Substitutions in a nanobody against Vagococcus PrgE

The starting design is a 121-residue nanobody that lays its three CDR loops across the strands of PrgE, a type III secretion system protein from Vagococcus. All structures and outcomes here are computed predictions, with no experimental check.

Target: MQYTRPTGVRKSISKEFEVGNHQAMIKKVTRLPGDKKKKKDTFMIHLEGVHGESILSFLTFDTPFTNENLQYLLASIEDNGVAIPDMSFRYNRETYEFLYGKNVFINVAEGKYKGKKQNQVTGFITLKEYQQENF

Starting nanobody: EVQLVESGGGLVQAGGSLRLSCAASGFTLPIIYMDWYRQAPGKQRVVVASIDWDDSTKYSNSVKGRFTISRDNAKNTVYLQMNSLKPEDTAVYYCAAASPDENILGLKYYWGQGTQVTVSS

Structure prediction before any mutation:
């Protein structure tokens, strides 16, 4: 083969996660601040799969589900070999800086909202749950 | 209560322009995506333009270079500027928005009622 340098920049195409359990990495955490009235603070969590998949997930604060969602997110990180620091996990800089770059296990399912066929994250999961084929 | 209200549709001659508006209200969480869809008679509803939270835009091939999606955050409104209109652009145009769901880790989608665009020959 004679070498000829490629020209141009190759286009990257995002791959979709299939339904099921996956390993993923927290590629980026985007802060979406609420307002003073009704909107709640949210982390938009950018997840990347081992095959270059991408998906967004959302951790909303101050809901009846926040503590459970945080506990499973942290357990998933811990099961990926990271000690969980003794700190207050909330909508703050220390929390999103901790989350950045961490490996997790996730469950992905078909979206249930009419008019948009899109897979979505339904949970951060423990290693035990990840090892179950149909969590 | 979440509402999306489209306006600006109507009858226009081929080659003309229209500007659609979609006013969003009642959202309790950030809007991640806003899309324009269209549904021509007898056809499936398809996306034509999208704008995300950081103002990145995407267009279908059929409208690239002719349509422009934009946003006015002060008015909580998204626009679709439609230039060089063709009879094939005749459809009901729908606004859609995606926002996080407080109860799950994913997105919830909302739809407007649509606005008719008719492009005559």
């Amino acid at each position: 083969m004679q070498y000829t340098r490629p020209t141009g920049v190759r286009k990257s195409i995002s791959k979709e996660f299939e339904v099921g359990n996956h390993q993923a990495m927290i590629k980026k955490v985007t802060r979406l601040p609420g307002d003073k009235k009704k909107k709640k603070d949210t982390f938009m969590i950018h997840l990347e799969g081992v095959h270059g998949e991408s998906i967004l997930s959302f951790l909303t604060f101050d809901t009846p589900f926040t503590n459970e969602n945080l506990q499973y997110l942290l357990a998933s990180i811990e099961d990926n070999g990271v000690a969980i620091p003794d700190m207050s996990f909330r909508y703050n800089r220390e929390t999103y800086e901790f989350l950045y770059g961490k490996n997790v296990f996730i469950n992905v399912a078909e979206g249930k909202y009419k008019g948009k066929k899109q897979n979505q994250v339904t949970g951060f999961i423990t290693l035990k749950e990840y090892q179950q084929e149909n969590f | 209560e979440v509402q999306l209200v489209e306006s600006g549709g109507g009858l226009v001659q081929a080659g003309g322009s229209l500007r659609l508006s979609c006013a969003a209200s009642g959202f309790t969480l950030p809007i991640i995506y806003m899309d324009w869809y269209r549904q021509a008679p007898g056809k499936q509803r398809v996306v034509v333009a999208s704008i995300d939270w950081d103002d990145s835009t995407k267009y279908s091939n059929s409208v690239k270079g002719r349509f422009t999606i934009s946003r006015d955050n002060a008015k909580n409104t998204v626009y679709l500027q439609m230039n060089s209109l063709k009879p094939e652009d005749t459809a009901v145009y729908y606004c859609a928005a995606a926002s996080p769901d407080e109860n799950i880790l994913g997105l919830k989608y909302y739809w407007g009622q649509g606005t008719q665009v008719t492009v005559s020959s």

Numbering is sequential along each chain, with no antibody scheme. In CDR3, binder Leu105 hydrogen bonds through its backbone to target Ser57 and Phe58, while binder Ile32, Pro100 and Leu107 gather around Phe58. On one flank, binder Thr28 pairs with the backbone of target Lys40. On the other, binder Lys108 and Tyr109 lean on target Tyr113. Each variant is made from the current lead, initially this design, and compared with it.

The interaction made by the Leu29Glu variant is predicted to keep about the strength of the current lead. This CDR1 leucine rests against target Lys40 and Thr60, whereas glutamate only grazes Lys39 and Thr60. Binder Asp35 also loses its salt bridge to target Lys116. An acid beside these lysines brings no net gain, so leucine stays.

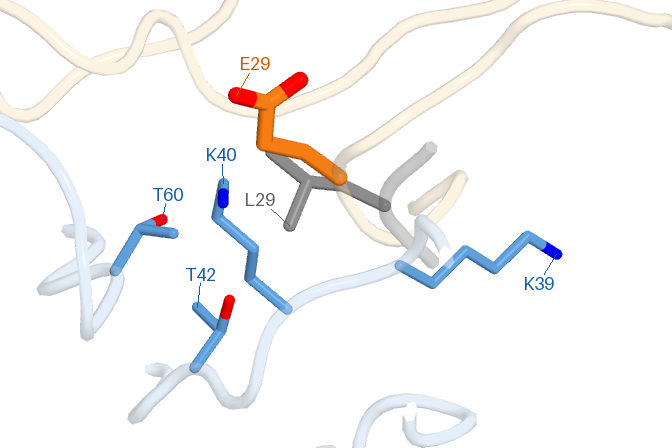
Leu29Glu, with the old side chain gray, the new one orange, and target Lys39, Lys40, Thr42 and Thr60 blue. Only one of the repeated predictions is pictured each time, with dashes for its possible hydrogen bonds; a bond that most other predictions lack is treated as absent in the text.

Within the binder, the Asn103Leu/Tyr109Gln change decreases predicted affinity. In CDR3, Asn103 lies against target Phe65, while Tyr109 contacts target Tyr113 and Lys116 and hydrogen bonds to Gln118. The variant cannot be placed reliably, so its contacts are unknown. Losing the aromatic ring may matter, but either substitution could be responsible.

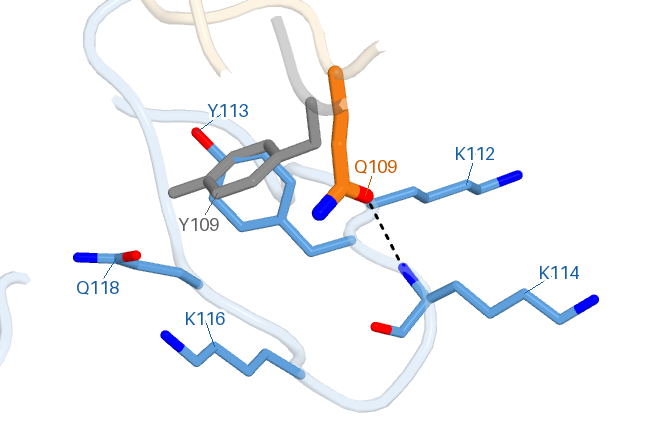
Tyr109Gln beside target Tyr113, Lys116 and Gln118.

Introduce Phe27Gln and what you get is a decline in modelled binding. Phe27 in CDR1 only brushes target Lys39, and the variant has no dependable pose, so contacts do not explain this. Phenylalanine here often supports the fold of CDR1, which glutamine may do less well.

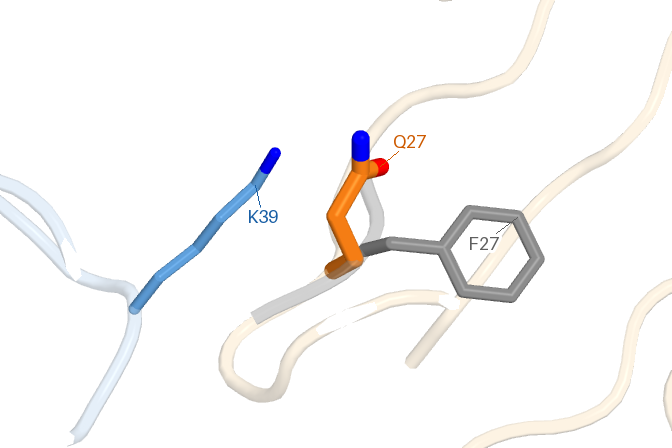
Phe27Gln near target Lys39.

As for Leu105Ile/Lys108Thr, it weakens predicted affinity. Besides its backbone bonds, Leu105 nestles against target Asn69, Val121, Gly123 and Phe124, and Lys108 lies along target Tyr113. The new arrangement is uncertain. Threonine may be too short to replace lysine against that ring, though the two effects are not separated.

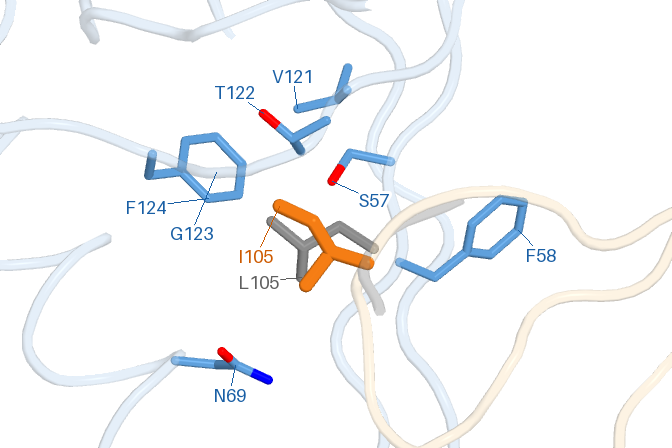
Leu105Ile among target Ser57, Phe58, Asn69 and Val121 to Phe124.

The computed interaction of the Leu29Glu/Gly106Met variant loses strength against the current lead. Gly106 in CDR3 skims target Phe58, Gln120 and Val121, and no trustworthy pose emerges with methionine. Since Leu29Glu alone is about neutral, suspicion falls on Gly106Met, perhaps because the loop needs glycine's small size or backbone freedom.

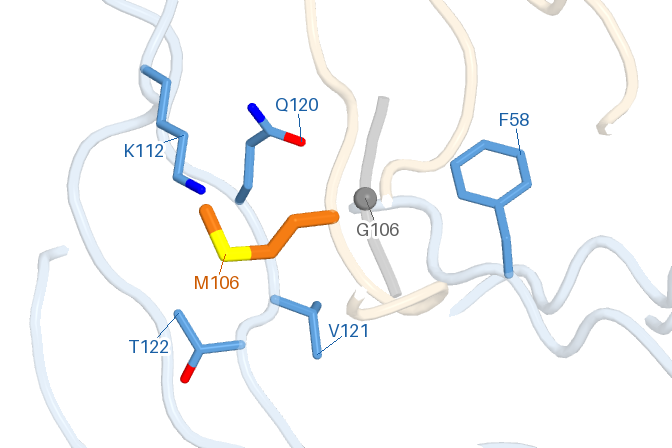
Gly106Met near target Phe58, Gln120, Val121 and Thr122.

The Asn103Trp change decreases the binder's expected affinity. Asn103 meets Phe65 on a target helix, and two aromatic rings could in principle stack, but the variant finds no convincing position. The rigid indole may be too bulky here.

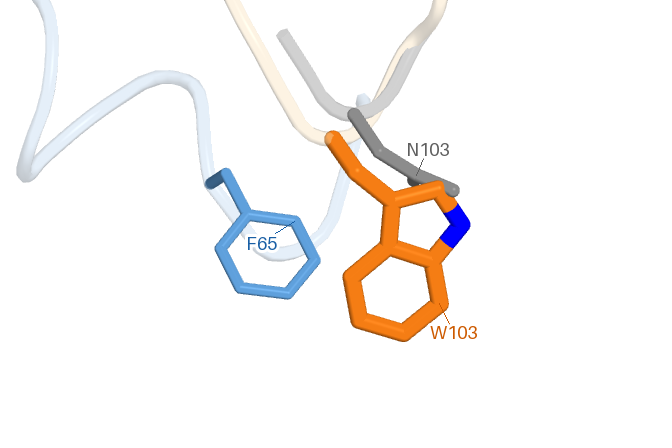
Asn103Trp beside target Phe65.

Introduce Tyr33Trp and you get a steep decline in predicted binding. Tyr33 in CDR1 makes only glancing contact with target Leu56, too little to explain the drop, and the new pose is unresolved. Possibly the larger ring disturbs the neighbouring binder loops.

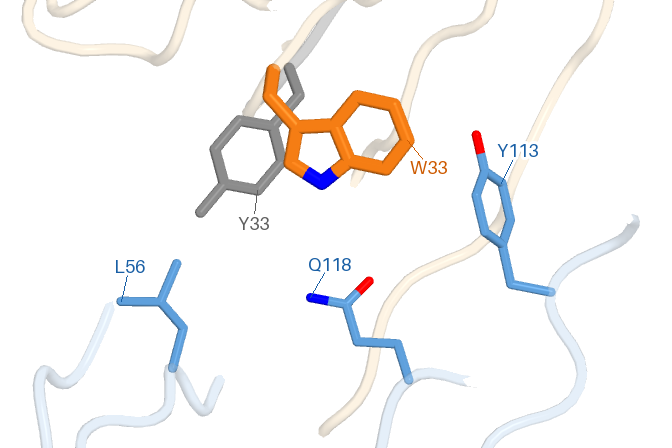
Tyr33Trp with target Leu56, Tyr113 and Gln118.

On to Tyr109Glu, which weakens computed affinity. Tyrosine offers a broad face to target Tyr113 and Lys116, plus a hydrogen bond to Gln118. Glutamate cannot be positioned with confidence, but the result suggests that a charge opposite to lysine's is no substitute for the ring.

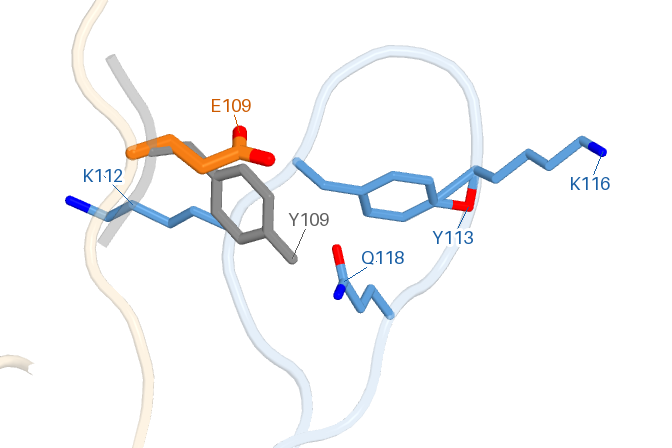
Tyr109Glu with target Lys112, Tyr113, Lys116 and Gln118.

The modelled interaction of the Asn103His/Gly106Gln variant loses strength. The original residues meet target Phe65 and pass lightly over Phe58, respectively, and where their replacements sit is unclear. The loss fits a preference for glycine at binder position 106, although histidine could also contribute.

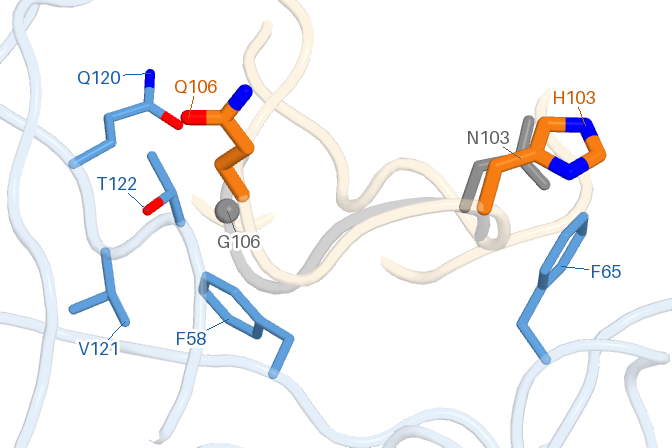
Asn103His/Gly106Gln near target Phe58, Phe65, Gln120 and Val121.

In the binder's CDR1, Leu29Asp decreases predicted affinity. It removes the leucine lying against target Lys40 and Thr60 and yields no reliable complex. Glutamate is tolerated here, so charge alone is an unlikely cause. Aspartate is shorter, offering less hydrocarbon and holding its charge nearer the backbone.

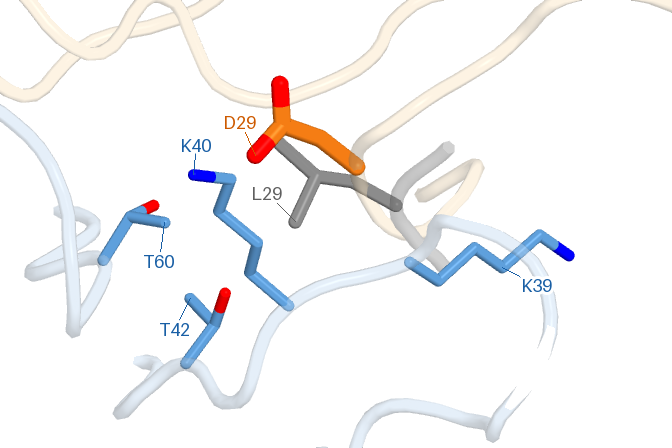
Leu29Asp near target Lys39, Lys40, Thr42 and Thr60.

Put in Leu29Phe/Ile32Pro and the result is a large decline in expected binding. Leu29 contacts target Lys40 and Thr60, and Ile32 covers the hydrophobic target pair Met44 and Phe58. The variant's placement is uncertain. Proline could sacrifice that cover and distort CDR1, but this pair alone cannot assign blame.

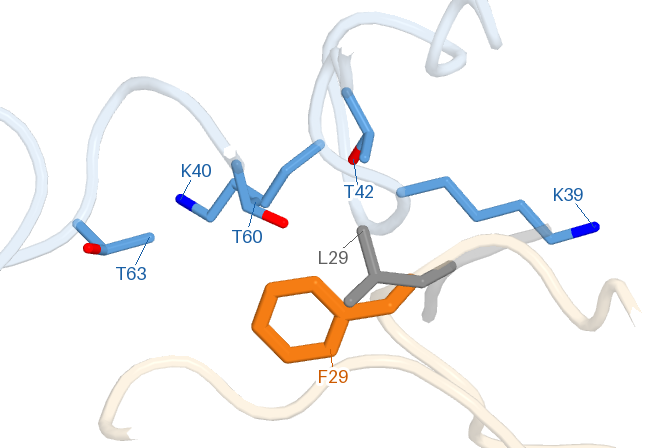
Leu29Phe with target Lys39, Lys40, Thr60 and Thr63.

As for Asn103Lys, it improves predicted affinity. Lysine keeps the contact with target Phe65 and adds a backbone hydrogen bond to Asn69. Its slim, flexible chain may lie along the ring and let the loop settle where tryptophan cannot. This variant becomes the current lead.

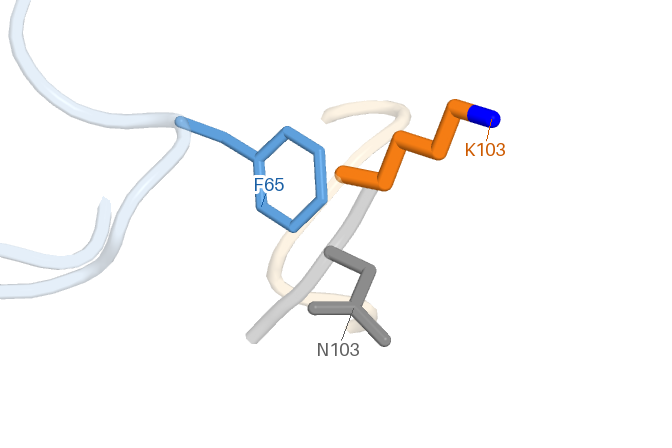
Asn103Lys beside target Phe65.

The interaction made by the Ile104Gly/Leu105Ile variant keeps roughly the current lead's predicted strength. Ile104 hardly reaches target Gln120 and Thr122, whereas glycine makes a backbone hydrogen bond to target Thr60. Ile105 retains the bonds to target Ser57 and Phe58 and the Asn69 contact, trading Leu59, Gly123 and Phe124 for Val121 and Thr122. Elsewhere, binder Ile32, Trp53 and Asn76 pick up target Met44, Leu32 and Lys39, respectively, but binder Glu102 leaves target Thr63 and binder Gly106 loses its backbone bond to target Val121. These shifts seem to cancel, and the lead is unchanged.

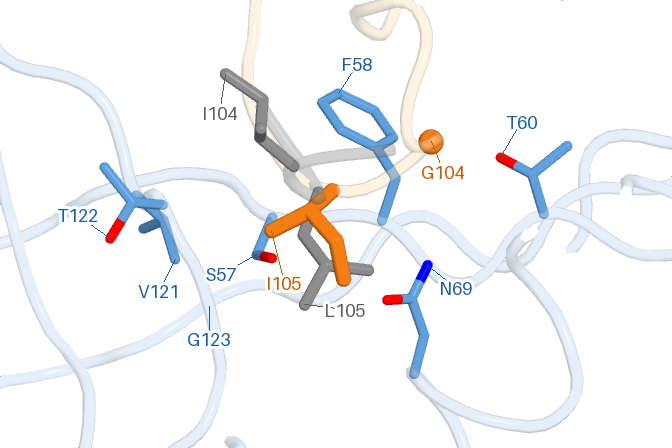
Ile104Gly/Leu105Ile among target Ser57, Phe58, Thr60, Asn69, Val121 and Thr122.

Within the binder, Leu29Phe alone increases computed affinity. The ring keeps leucine's contacts with target Lys40 and Thr60 and extends to Thr63, plausibly covering more of their nonpolar parts. Binder Trp53 and Pro100 gain target Thr30 and Thr42, respectively, and binder Asp101 adds a backbone hydrogen bond to Thr60. This points to proline as the problem in Leu29Phe/Ile32Pro, though the background differs. Phe29 joins Lys103 in the current lead.

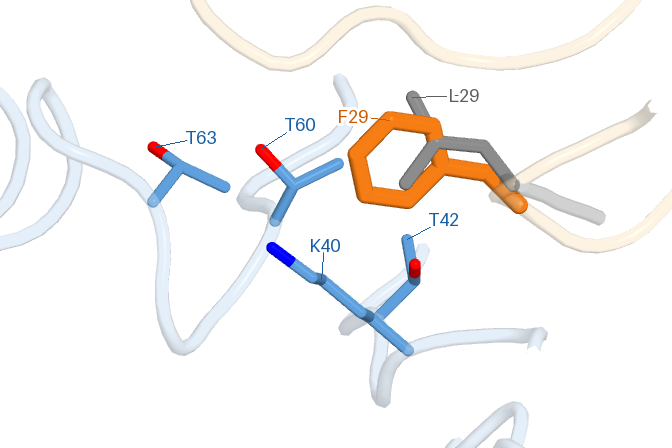
Leu29Phe with target Lys40, Thr42, Thr60 and Thr63.

Introduce Ile104Gly/Leu105Ile into this lead and you get an improvement in predicted binding. Gly104, like the isoleucine it replaces, has little direct contact. Ile105 preserves the backbone bonds and its contacts with target Asn69 and Val121, exchanging Gly123 and Phe124 for Thr122. Binder Ile32 and Trp53 again gain target Met44 and Leu32. Meanwhile, binder Pro100 leaves target Thr42, and binder Asp101 and Glu102 lose backbone bonds to target Thr60 and Thr63. The same pair is neutral without Phe29, so its benefit appears to depend on that residue, for reasons the contacts leave open. Both substitutions are carried forward.

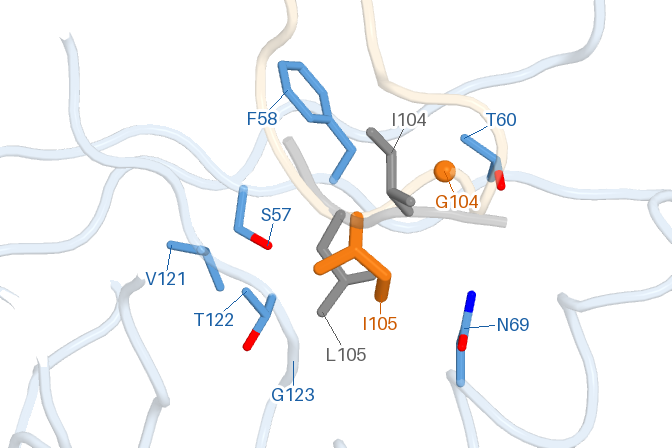
Ile104Gly/Leu105Ile with target Ser57, Phe58, Thr60, Asn69 and Val121 to Gly123.

The modelled interaction of the Gly104Phe variant loses a great deal of strength against the current lead. Glycine sits lightly by target Phe58, Leu59 and Thr60, while phenylalanine presses on target Thr122. Binder Glu102 even gains contacts with target Thr63 and Phe65, so lost contact is a poor explanation. The ring may force CDR3 into a less favorable shape.

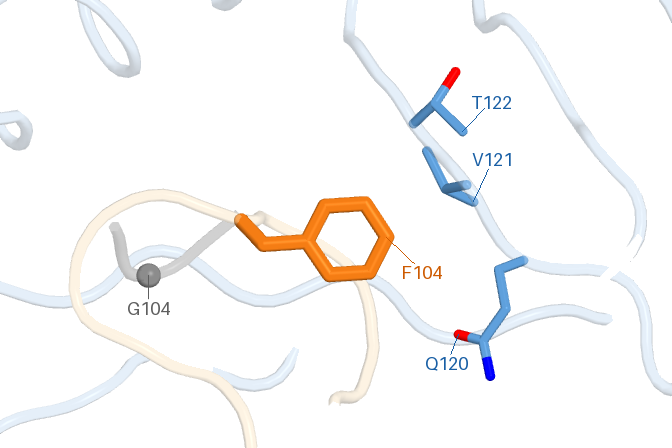
Gly104Phe near target Gln120, Val121 and Thr122, with the old binder laid onto the new pose.

The best design overall is Leu29Phe/Asn103Lys/Ile104Gly/Leu105Ile, which has a confidently modelled interface and is predicted to bind far better than the start.

Final nanobody: EVQLVESGGGLVQAGGSLRLSCAASGFTFPIIYMDWYRQAPGKQRVVVASIDWDDSTKYSNSVKGRFTISRDNAKNTVYLQMNSLKPEDTAVYYCAAASPDEKGIGLKYYWGQGTQVTVSS

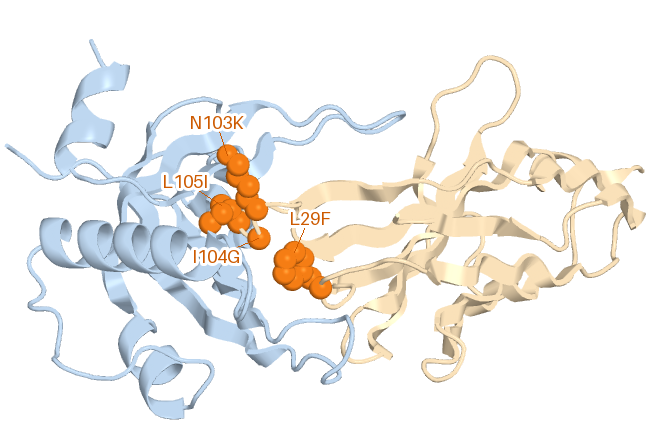
The final complex, with the target pale blue, the binder pale orange and side chains that differ from the start as orange spheres.

Against PrgE, the predictions favor a binder anchored by backbone hydrogen bonds, from its residue 105 to target Ser57 and Phe58 and from its Thr28 to target Lys40. Hydrophobic binder residues Ile32, Pro100 and Leu107 surround target Phe58, and binder Trp53 covers target Thr30, Leu32 and Met44. Around that core, the preferred binder side chains are phenylalanine at 29, flexible lysine at 103 against target Phe65, and tyrosine at 109 against target Tyr113 and Lys116. Glycine at 104 and isoleucine at 105 help as a pair once Phe29 is present.

The predictions disfavor large rings at binder positions 103 and 104, tryptophan at 33 and glutamine at 27. Less directly, they argue against proline at 32 and against replacing Gly106. Although the target's loops are rich in lysine, acids at binder positions 29 and 109 bring no predicted benefit, and aromatic side chains appear to suit both sites better.